# Design review of an antibody Fv against uracil-DNA glycosylase

Target, uracil-DNA glycosylase: MSNVCRWYDQTSGMKRAWDKGLLAKAWIDNYCLNGGKNCVRKRRFETEGYVSPDYVLPDGTVDEKLKEARDKGIF

Starting heavy chain (HC) and light chain (LC), each numbered sequentially: VH: QVQLQESGPGLVKPSQTLSLTCSFSGFSSASSSYASGWIRQPSGKGLEWLAHIAMTDRTFYNPSLKSRLTISKDTSKNQVSLKITSVTAADTAVYFCAHAASGPIGMAYWGQGTLVTVSS VL: DIQMTQSTSSLSASVGDRVTITCRASQSIDGILNWYQQKPGKAVKLLIYYANNLASGVPSRFSGSGSGTDYTLTISSLQQEDFATYFCQQYMKLPLTFGQGTKLEIK

Predicted starting complex, target first:
């Protein structure tokens, strides 16, 4: 739990969703606090330079509740 | 704190290669691992993205200039460079380097720009 | 390529005014849009990232909103130092593209 992903900070979509109570803690614990290991969001940013939409989870799947919240500007 | 400074030739003749360097200051020796890019602005016109290099050293280029561009970095010198081959008057612009901070916020830090004029 | 359009190239306003600048993408960009401020002779400054997030050190009178293809930058009470050119930029897909800018001038 001491290995924080380099891209997990105050600007991260996962951090912003978590701070708003919109994201299950397991996503933070298993990816963002595990060095970003196997994180699709990290891989896309580091290899392609693309920012994943805030509703794309670390495993690459789309979370429809996050998408609705993002579209409403909640986070 | 963090500062970016563009360095370029000022004047370049048509058909020559334009070389630009961006130097970073206010970093530790490892900080050049962030993504960096180049944007230009012709006089009185909009901004045009040229290239960026990701922290994994993978390069990305604007397809409108693709074969003419080369971006590279020198981590030992905290520098990112851009070359544009076969320049014409259309390449006259102010050239900016920019640096992605951590996370997904895109180009957060920009230099002040350096003017390059292509003229015979 | 995703075209970014700022329909207003120049806007006149007075100190204290509420100002709104608009930006439209040619296709949905899911909020993956920044706003920048450009003043002559100065480095370009990031104001808003991911549509509605205020960048560090930016005054709270600036705000961003929008989704899909339509985005706005709002200055709630214009200050003397806010007279500048404002650009939107999408960063969802390459090539990265900018709006042509909106110059905010003193009335």

All structures and binding outcomes here were computed, not measured.

## LC Y91E

Computationally, the variant carrying LC Y91E bound far less favorably than the starting design, which remained the template for further mutations. The CDR-L3 tyrosine had rested against target V51, whereas the glutamate variant could not be placed reliably. A charge beside that nonpolar side chain was probably costly.

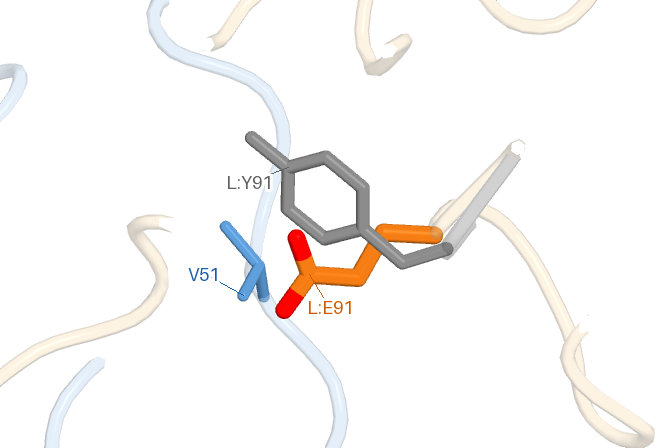
LC Y91E laid onto the template's pose near target V51, with the old side chain gray, the new one orange and target residues blue. Dashes in these pictures mark polar contacts in a single prediction; the discussion ignores those that don't recur across predictions.

## LC Y50R

With LC Y50R, predicted binding held steady, and the template was kept. The CDR-L2 tyrosine had contacted target D54 and R70. Arginine formed a salt bridge with target D54 and a hydrogen bond to the target S52 backbone, but approached the positive target R16. Attraction and repulsion may have roughly cancelled.

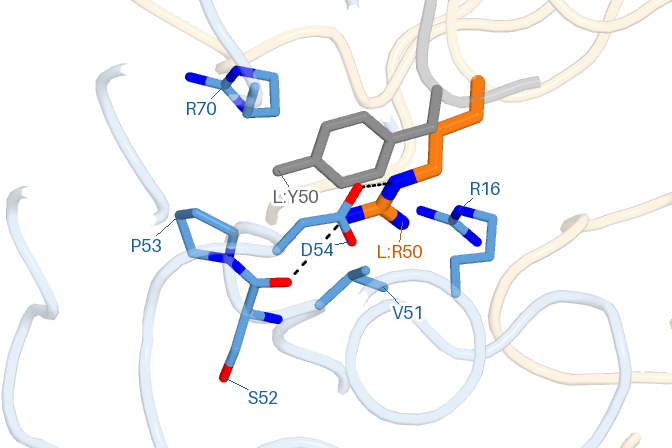
LC Y50R among target R16, S52, D54 and R70.

## LC D30K

Modelling LC D30K suggested much poorer binding, and it was dropped. The CDR-L1 aspartate had packed against target Y55 and hydrogen-bonded to it. Lysine yielded no dependable pose, perhaps because its long, positive side chain cannot accept a hydrogen bond from the tyrosine hydroxyl.

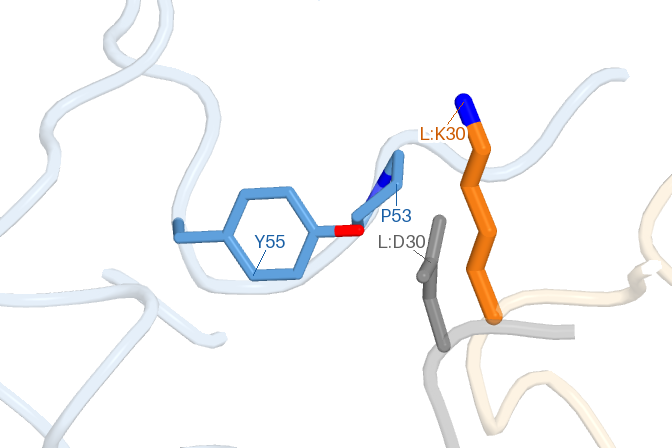
LC D30K beside target P53 and Y55.

## HC G106L

For HC G106L, the result was a gain in predicted binding, and this variant became the template. Neither residue at this CDR-H3 position touched the target consistently, so direct contacts did not explain it. Nearby HC P104 gained packing against target F45, although contacts to target W7 and R70 were lost elsewhere. Replacing a flexible glycine may have steadied the loop.

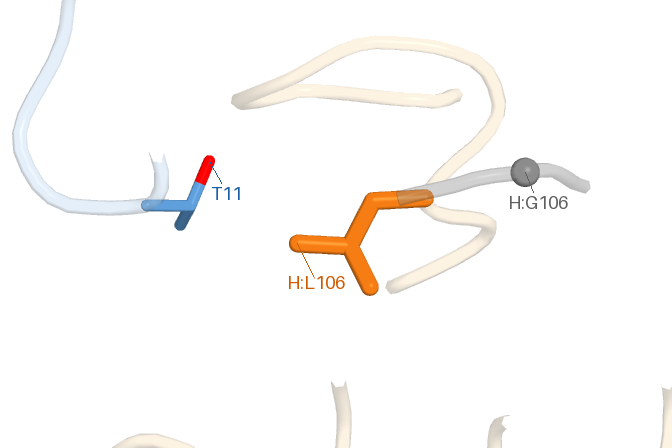
HC G106L shown with target T11.

## HC R58K with LC M92D/K93R

Judged against the template, the predicted hold of HC R58K with LC M92D/K93R was far looser, and none was kept. HC R58 had hydrogen-bonded to the backbone of target E46 and T47. Both LC residues had lain against target Y50, with LC M92 also forming a main-chain hydrogen bond to target V51. The variant's pose was too uncertain to show which mutation mattered.

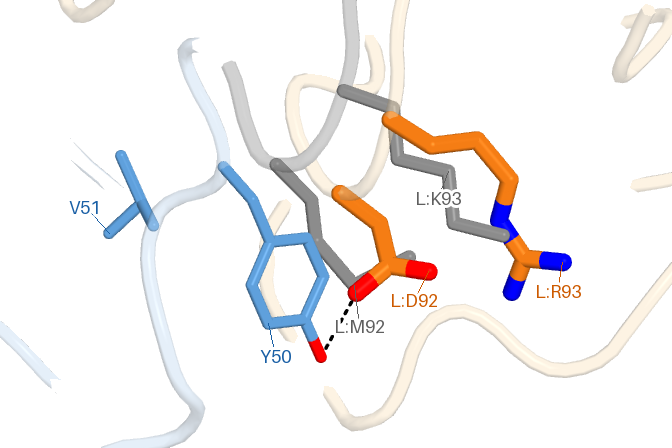
LC M92D/K93R near target Y50 and V51.

## LC G31Y/N53Y/Y91F

Computationally, LC G31Y/N53Y/Y91F bound more favorably than the template and replaced it. Where glycine had made no stable contact, LC Y31 packed against target R70 and D71 and hydrogen-bonded to the latter. LC N53 had only grazed the surface, while its replacement lay against target R16 and F75, hydrogen-bonding to the arginine and to the phenylalanine's backbone. LC F91 preserved the contact with target V51 without a hydroxyl.

The new tyrosines plausibly helped by combining broad rings with polar tips, which suits an arginine-bearing surface, but no mutation was tested alone.

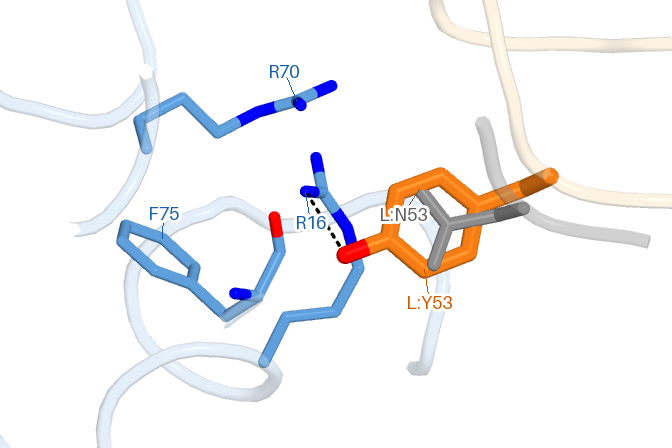
LC N53Y with target R16, R70 and F75.

## LC D30L

With LC D30L, predicted binding deteriorated, so aspartate stayed. Leucine still touched target P53 but lost both the packing and the hydrogen bond to target Y55. Together with the lysine result, this suggested that the position benefited from a hydrogen-bond acceptor.

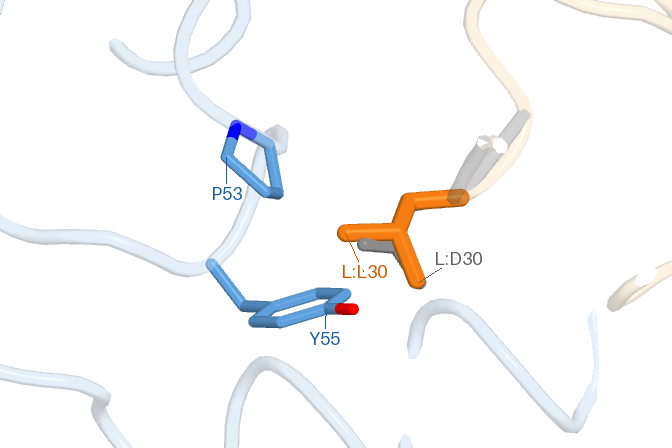
LC D30L beside target P53 and Y55.

## HC S102N with LC D30E/Y31H

Modelling HC S102N with LC D30E/Y31H suggested poorer binding, and the template stood. HC position 102 remained marginal to the interface. LC E30 kept the aspartate's contacts and added a salt bridge to target K67, while LC H31 stayed against target R70 and D71 but lost the hydrogen bond. That loss may have outweighed the new salt bridge, though the three effects were not separated.

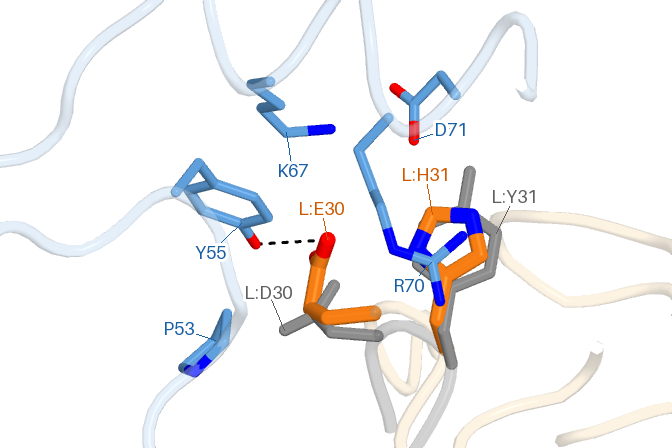
LC D30E/Y31H with target Y55, K67, R70 and D71.

## LC Y50D

For LC Y50D, the result was a large loss of predicted binding, and it was discarded. In this template the tyrosine packed against target T11, R16 and V51 and hydrogen-bonded to the threonine's backbone. Aspartate exchanged those contacts for a salt bridge with target R16 and sat close to the negative target D54. With both charges present on this patch, either sign on the binder apparently met some repulsion, and the short aspartate also sacrificed the ring's packing.

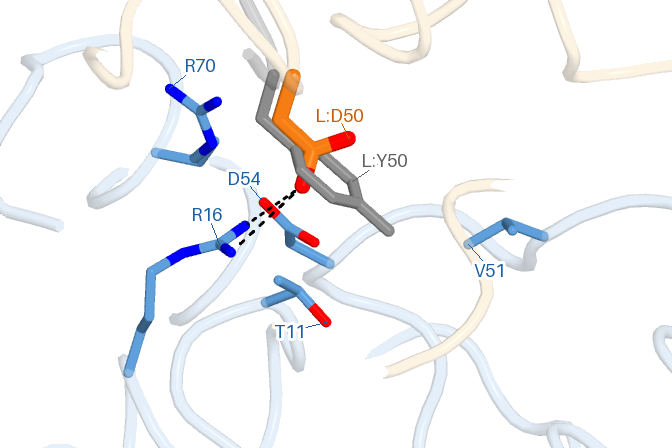
LC Y50D among target T11, R16, V51, D54 and R70.

## HC A54L

Judged against the template, the predicted hold of HC A54L was firmer, and the mutation was carried forward. Alanine at this CDR-H2 position had made no lasting contact, but leucine reached target W7 and F45. HC F60 also settled against target T47, E48 and G49. The larger aliphatic side chain probably filled open space beside the two aromatic rings.

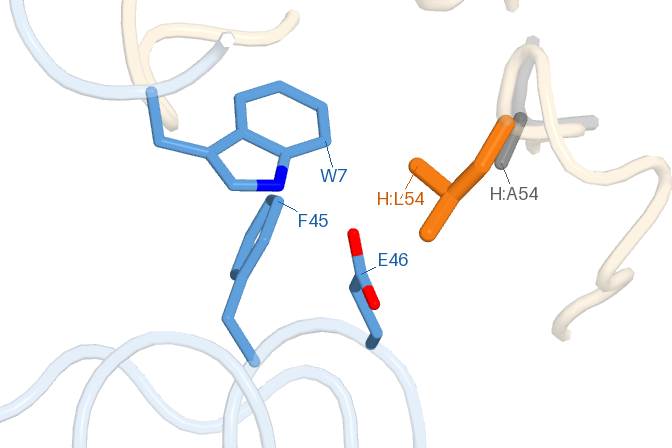
HC A54L near target W7, F45 and E46.

## LC M92W

Computationally, LC M92W bound far less favorably than the template, so methionine was retained. Tryptophan kept the packing against target Y50 and the main-chain bond with target V51, and even added hydrogen bonds to both residues. These contacts did not explain the loss, although the bulky ring might have strained CDR-L3.

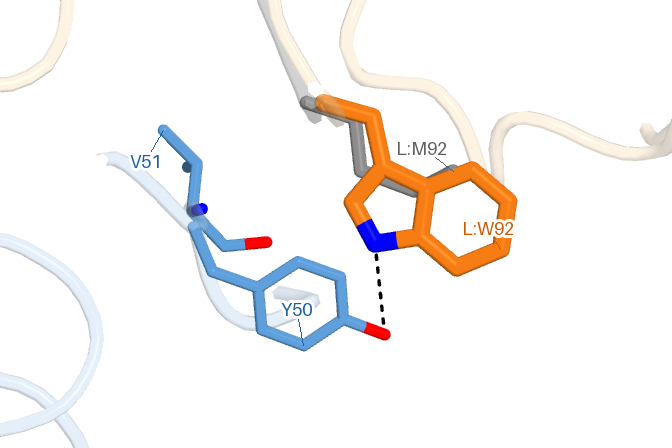
LC M92W beside target Y50 and V51.

## HC L54W with LC Y31D/Y49L

With HC L54W and LC Y31D/Y49L together, predicted binding deteriorated sharply, leaving the template unchanged. HC W54 touched target F45 and E46 but gave up target W7. LC D31 traded the hydrogen bond to target D71 for a salt bridge with target R70. Framework residue LC L49 still met target T11, while its neighbor LC Y50 lost contacts with target V51 and R70. A poorly fitting tryptophan or the removal of either tyrosine could have contributed.

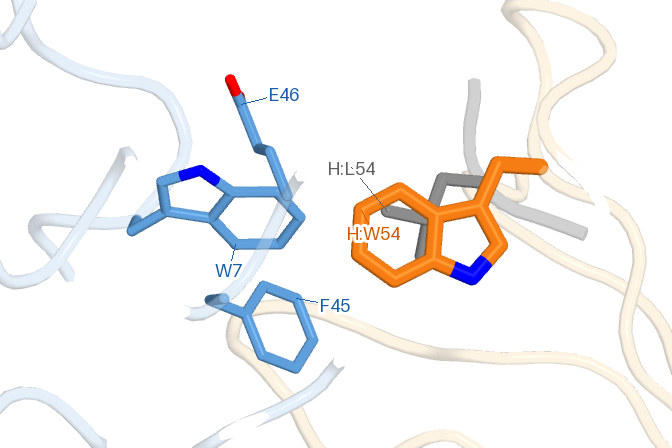
HC L54W near target W7, F45 and E46.

## HC R58K

Modelling HC R58K alone suggested essentially unchanged binding, and arginine stayed in the template. Lysine lost the hydrogen bond to the target T47 backbone and only brushed target E46 and T47, so that bond appeared dispensable. Although the template had since changed, this pointed to LC M92D/K93R as the likelier cause of the earlier combined loss.

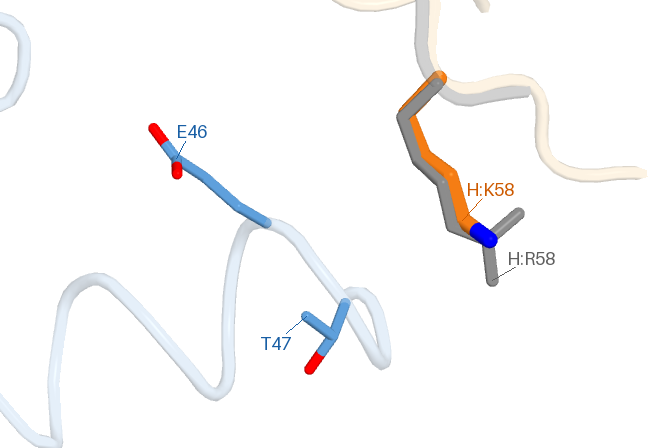
HC R58K beside target E46 and T47.

## HC Y34E with LC D30E/F91V

For HC Y34E with LC D30E/F91V, the predicted result was near parity with the template, which was kept. HC E34 lost the tyrosine's packing against target W7, and LC V91 scarcely reached target V51. LC E30 preserved the contacts with target P53 and Y55. New CDR-H1 contacts, from HC S32 to target R6 and from HC S33 to target W7 and D9, may have compensated for the missing rings.

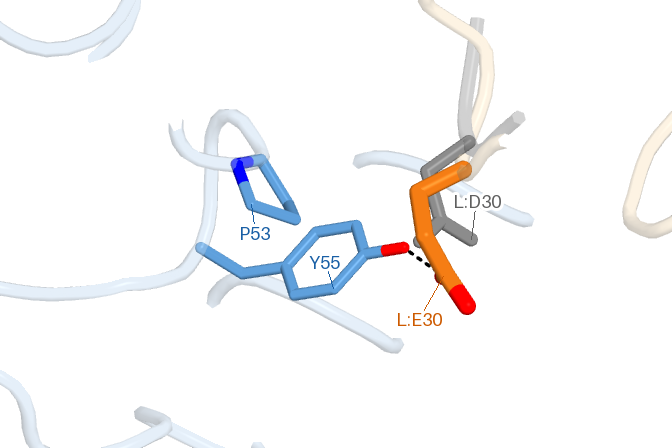
LC D30E beside target P53 and Y55.

## HC L54H with LC Y49T/F91V

Judged against the template, the predicted hold of HC L54H with LC Y49T/F91V was looser, and the variant was set aside. HC H54 still lay against target W7 and F45, but LC T49 lost target T11 and LC V91 made only glancing contact with target V51. Thinner LC packing and a more polar side chain at the aromatic patch were both plausible causes.

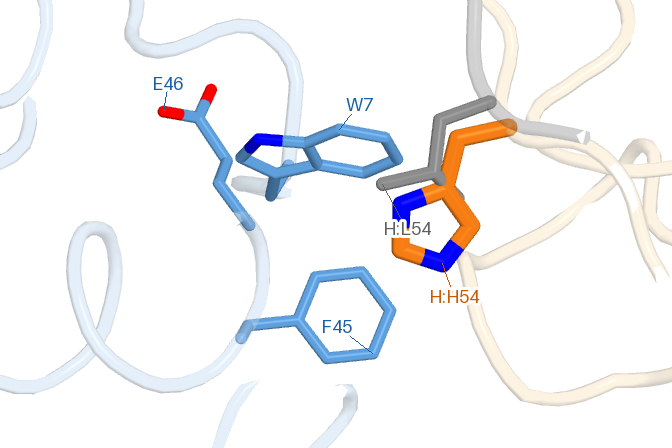
HC L54H near target W7, F45 and E46.

## LC Y50R on the updated template

Computationally, LC Y50R this time bound less favorably than the template and was not adopted. Arginine again formed a salt bridge with target D54, but it gave up the tyrosine's packing against target R16 and V51 and approached the positive target R41. The same mutation had been neutral in the starting design, so its cost apparently depended on the surrounding residues.

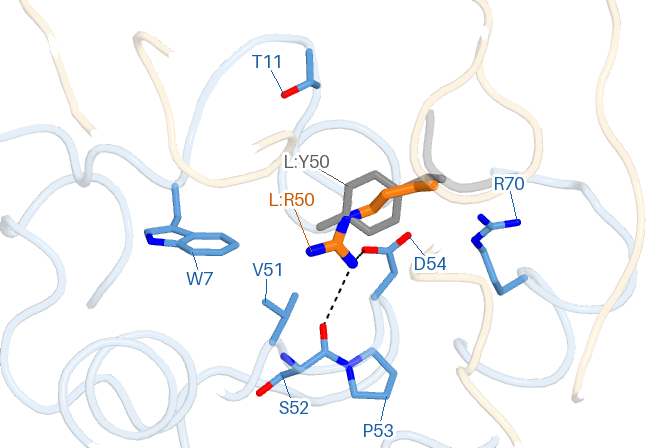
LC Y50R with target V51, D54, R70 and nearby residues.

## The final design and what the predictions favored

The best design combined HC A54L/G106L with LC G31Y/N53Y/Y91F. It was predicted to bind far better than the start, with a confidently modelled interface.

Final sequence: VH: QVQLQESGPGLVKPSQTLSLTCSFSGFSSASSSYASGWIRQPSGKGLEWLAHILMTDRTFYNPSLKSRLTISKDTSKNQVSLKITSVTAADTAVYFCAHAASGPILMAYWGQGTLVTVSS VL: DIQMTQSTSSLSASVGDRVTITCRASQSIDYILNWYQQKPGKAVKLLIYYANYLASGVPSRFSGSGSGTDYTLTISSLQQEDFATYFCQQFMKLPLTFGQGTKLEIK

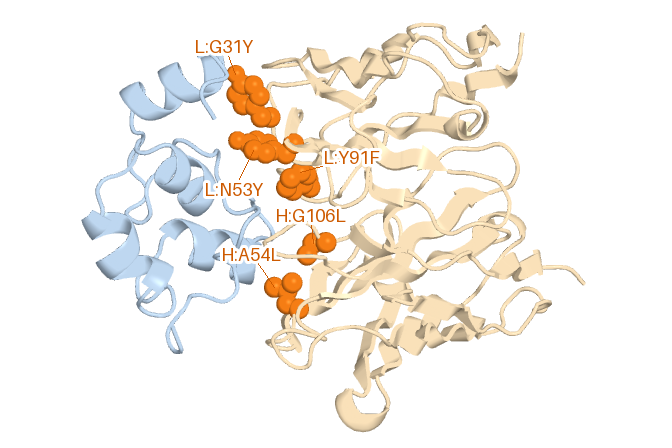
The final complex, with the target pale blue, the binder pale orange and side chains that differ from the start as orange spheres.

On the HC, the predictions favored leucine at position 54, against target W7 and F45, and at position 106, where the benefit seemed indirect. These were the only gains traced to single mutations. HC F60, P104 and I105 supplied further packing but were never varied, while HC position 58 tolerated lysine.

On the LC, they favored tyrosine at position 50, against target R16 and V51. Tyrosines at 31, facing target R70 and D71, and at 53, facing target R16 and F75, were favored as a set with phenylalanine at 91. LC position 30 suited an acidic hydrogen-bond acceptor for target Y55, with glutamate keeping the aspartate's contacts. LC position 91 suited an uncharged ring against target V51, although valine was tolerated in one combination, and LC position 92 did best as methionine.

The predictions argued against a charge at LC 50, glutamate at LC 91, lysine or leucine at LC 30, and tryptophan at LC 92. No variant that added a salt bridge improved predicted binding. Despite the target's many charged residues, the models favored well-fitted, uncharged packing supported by hydrogen bonds.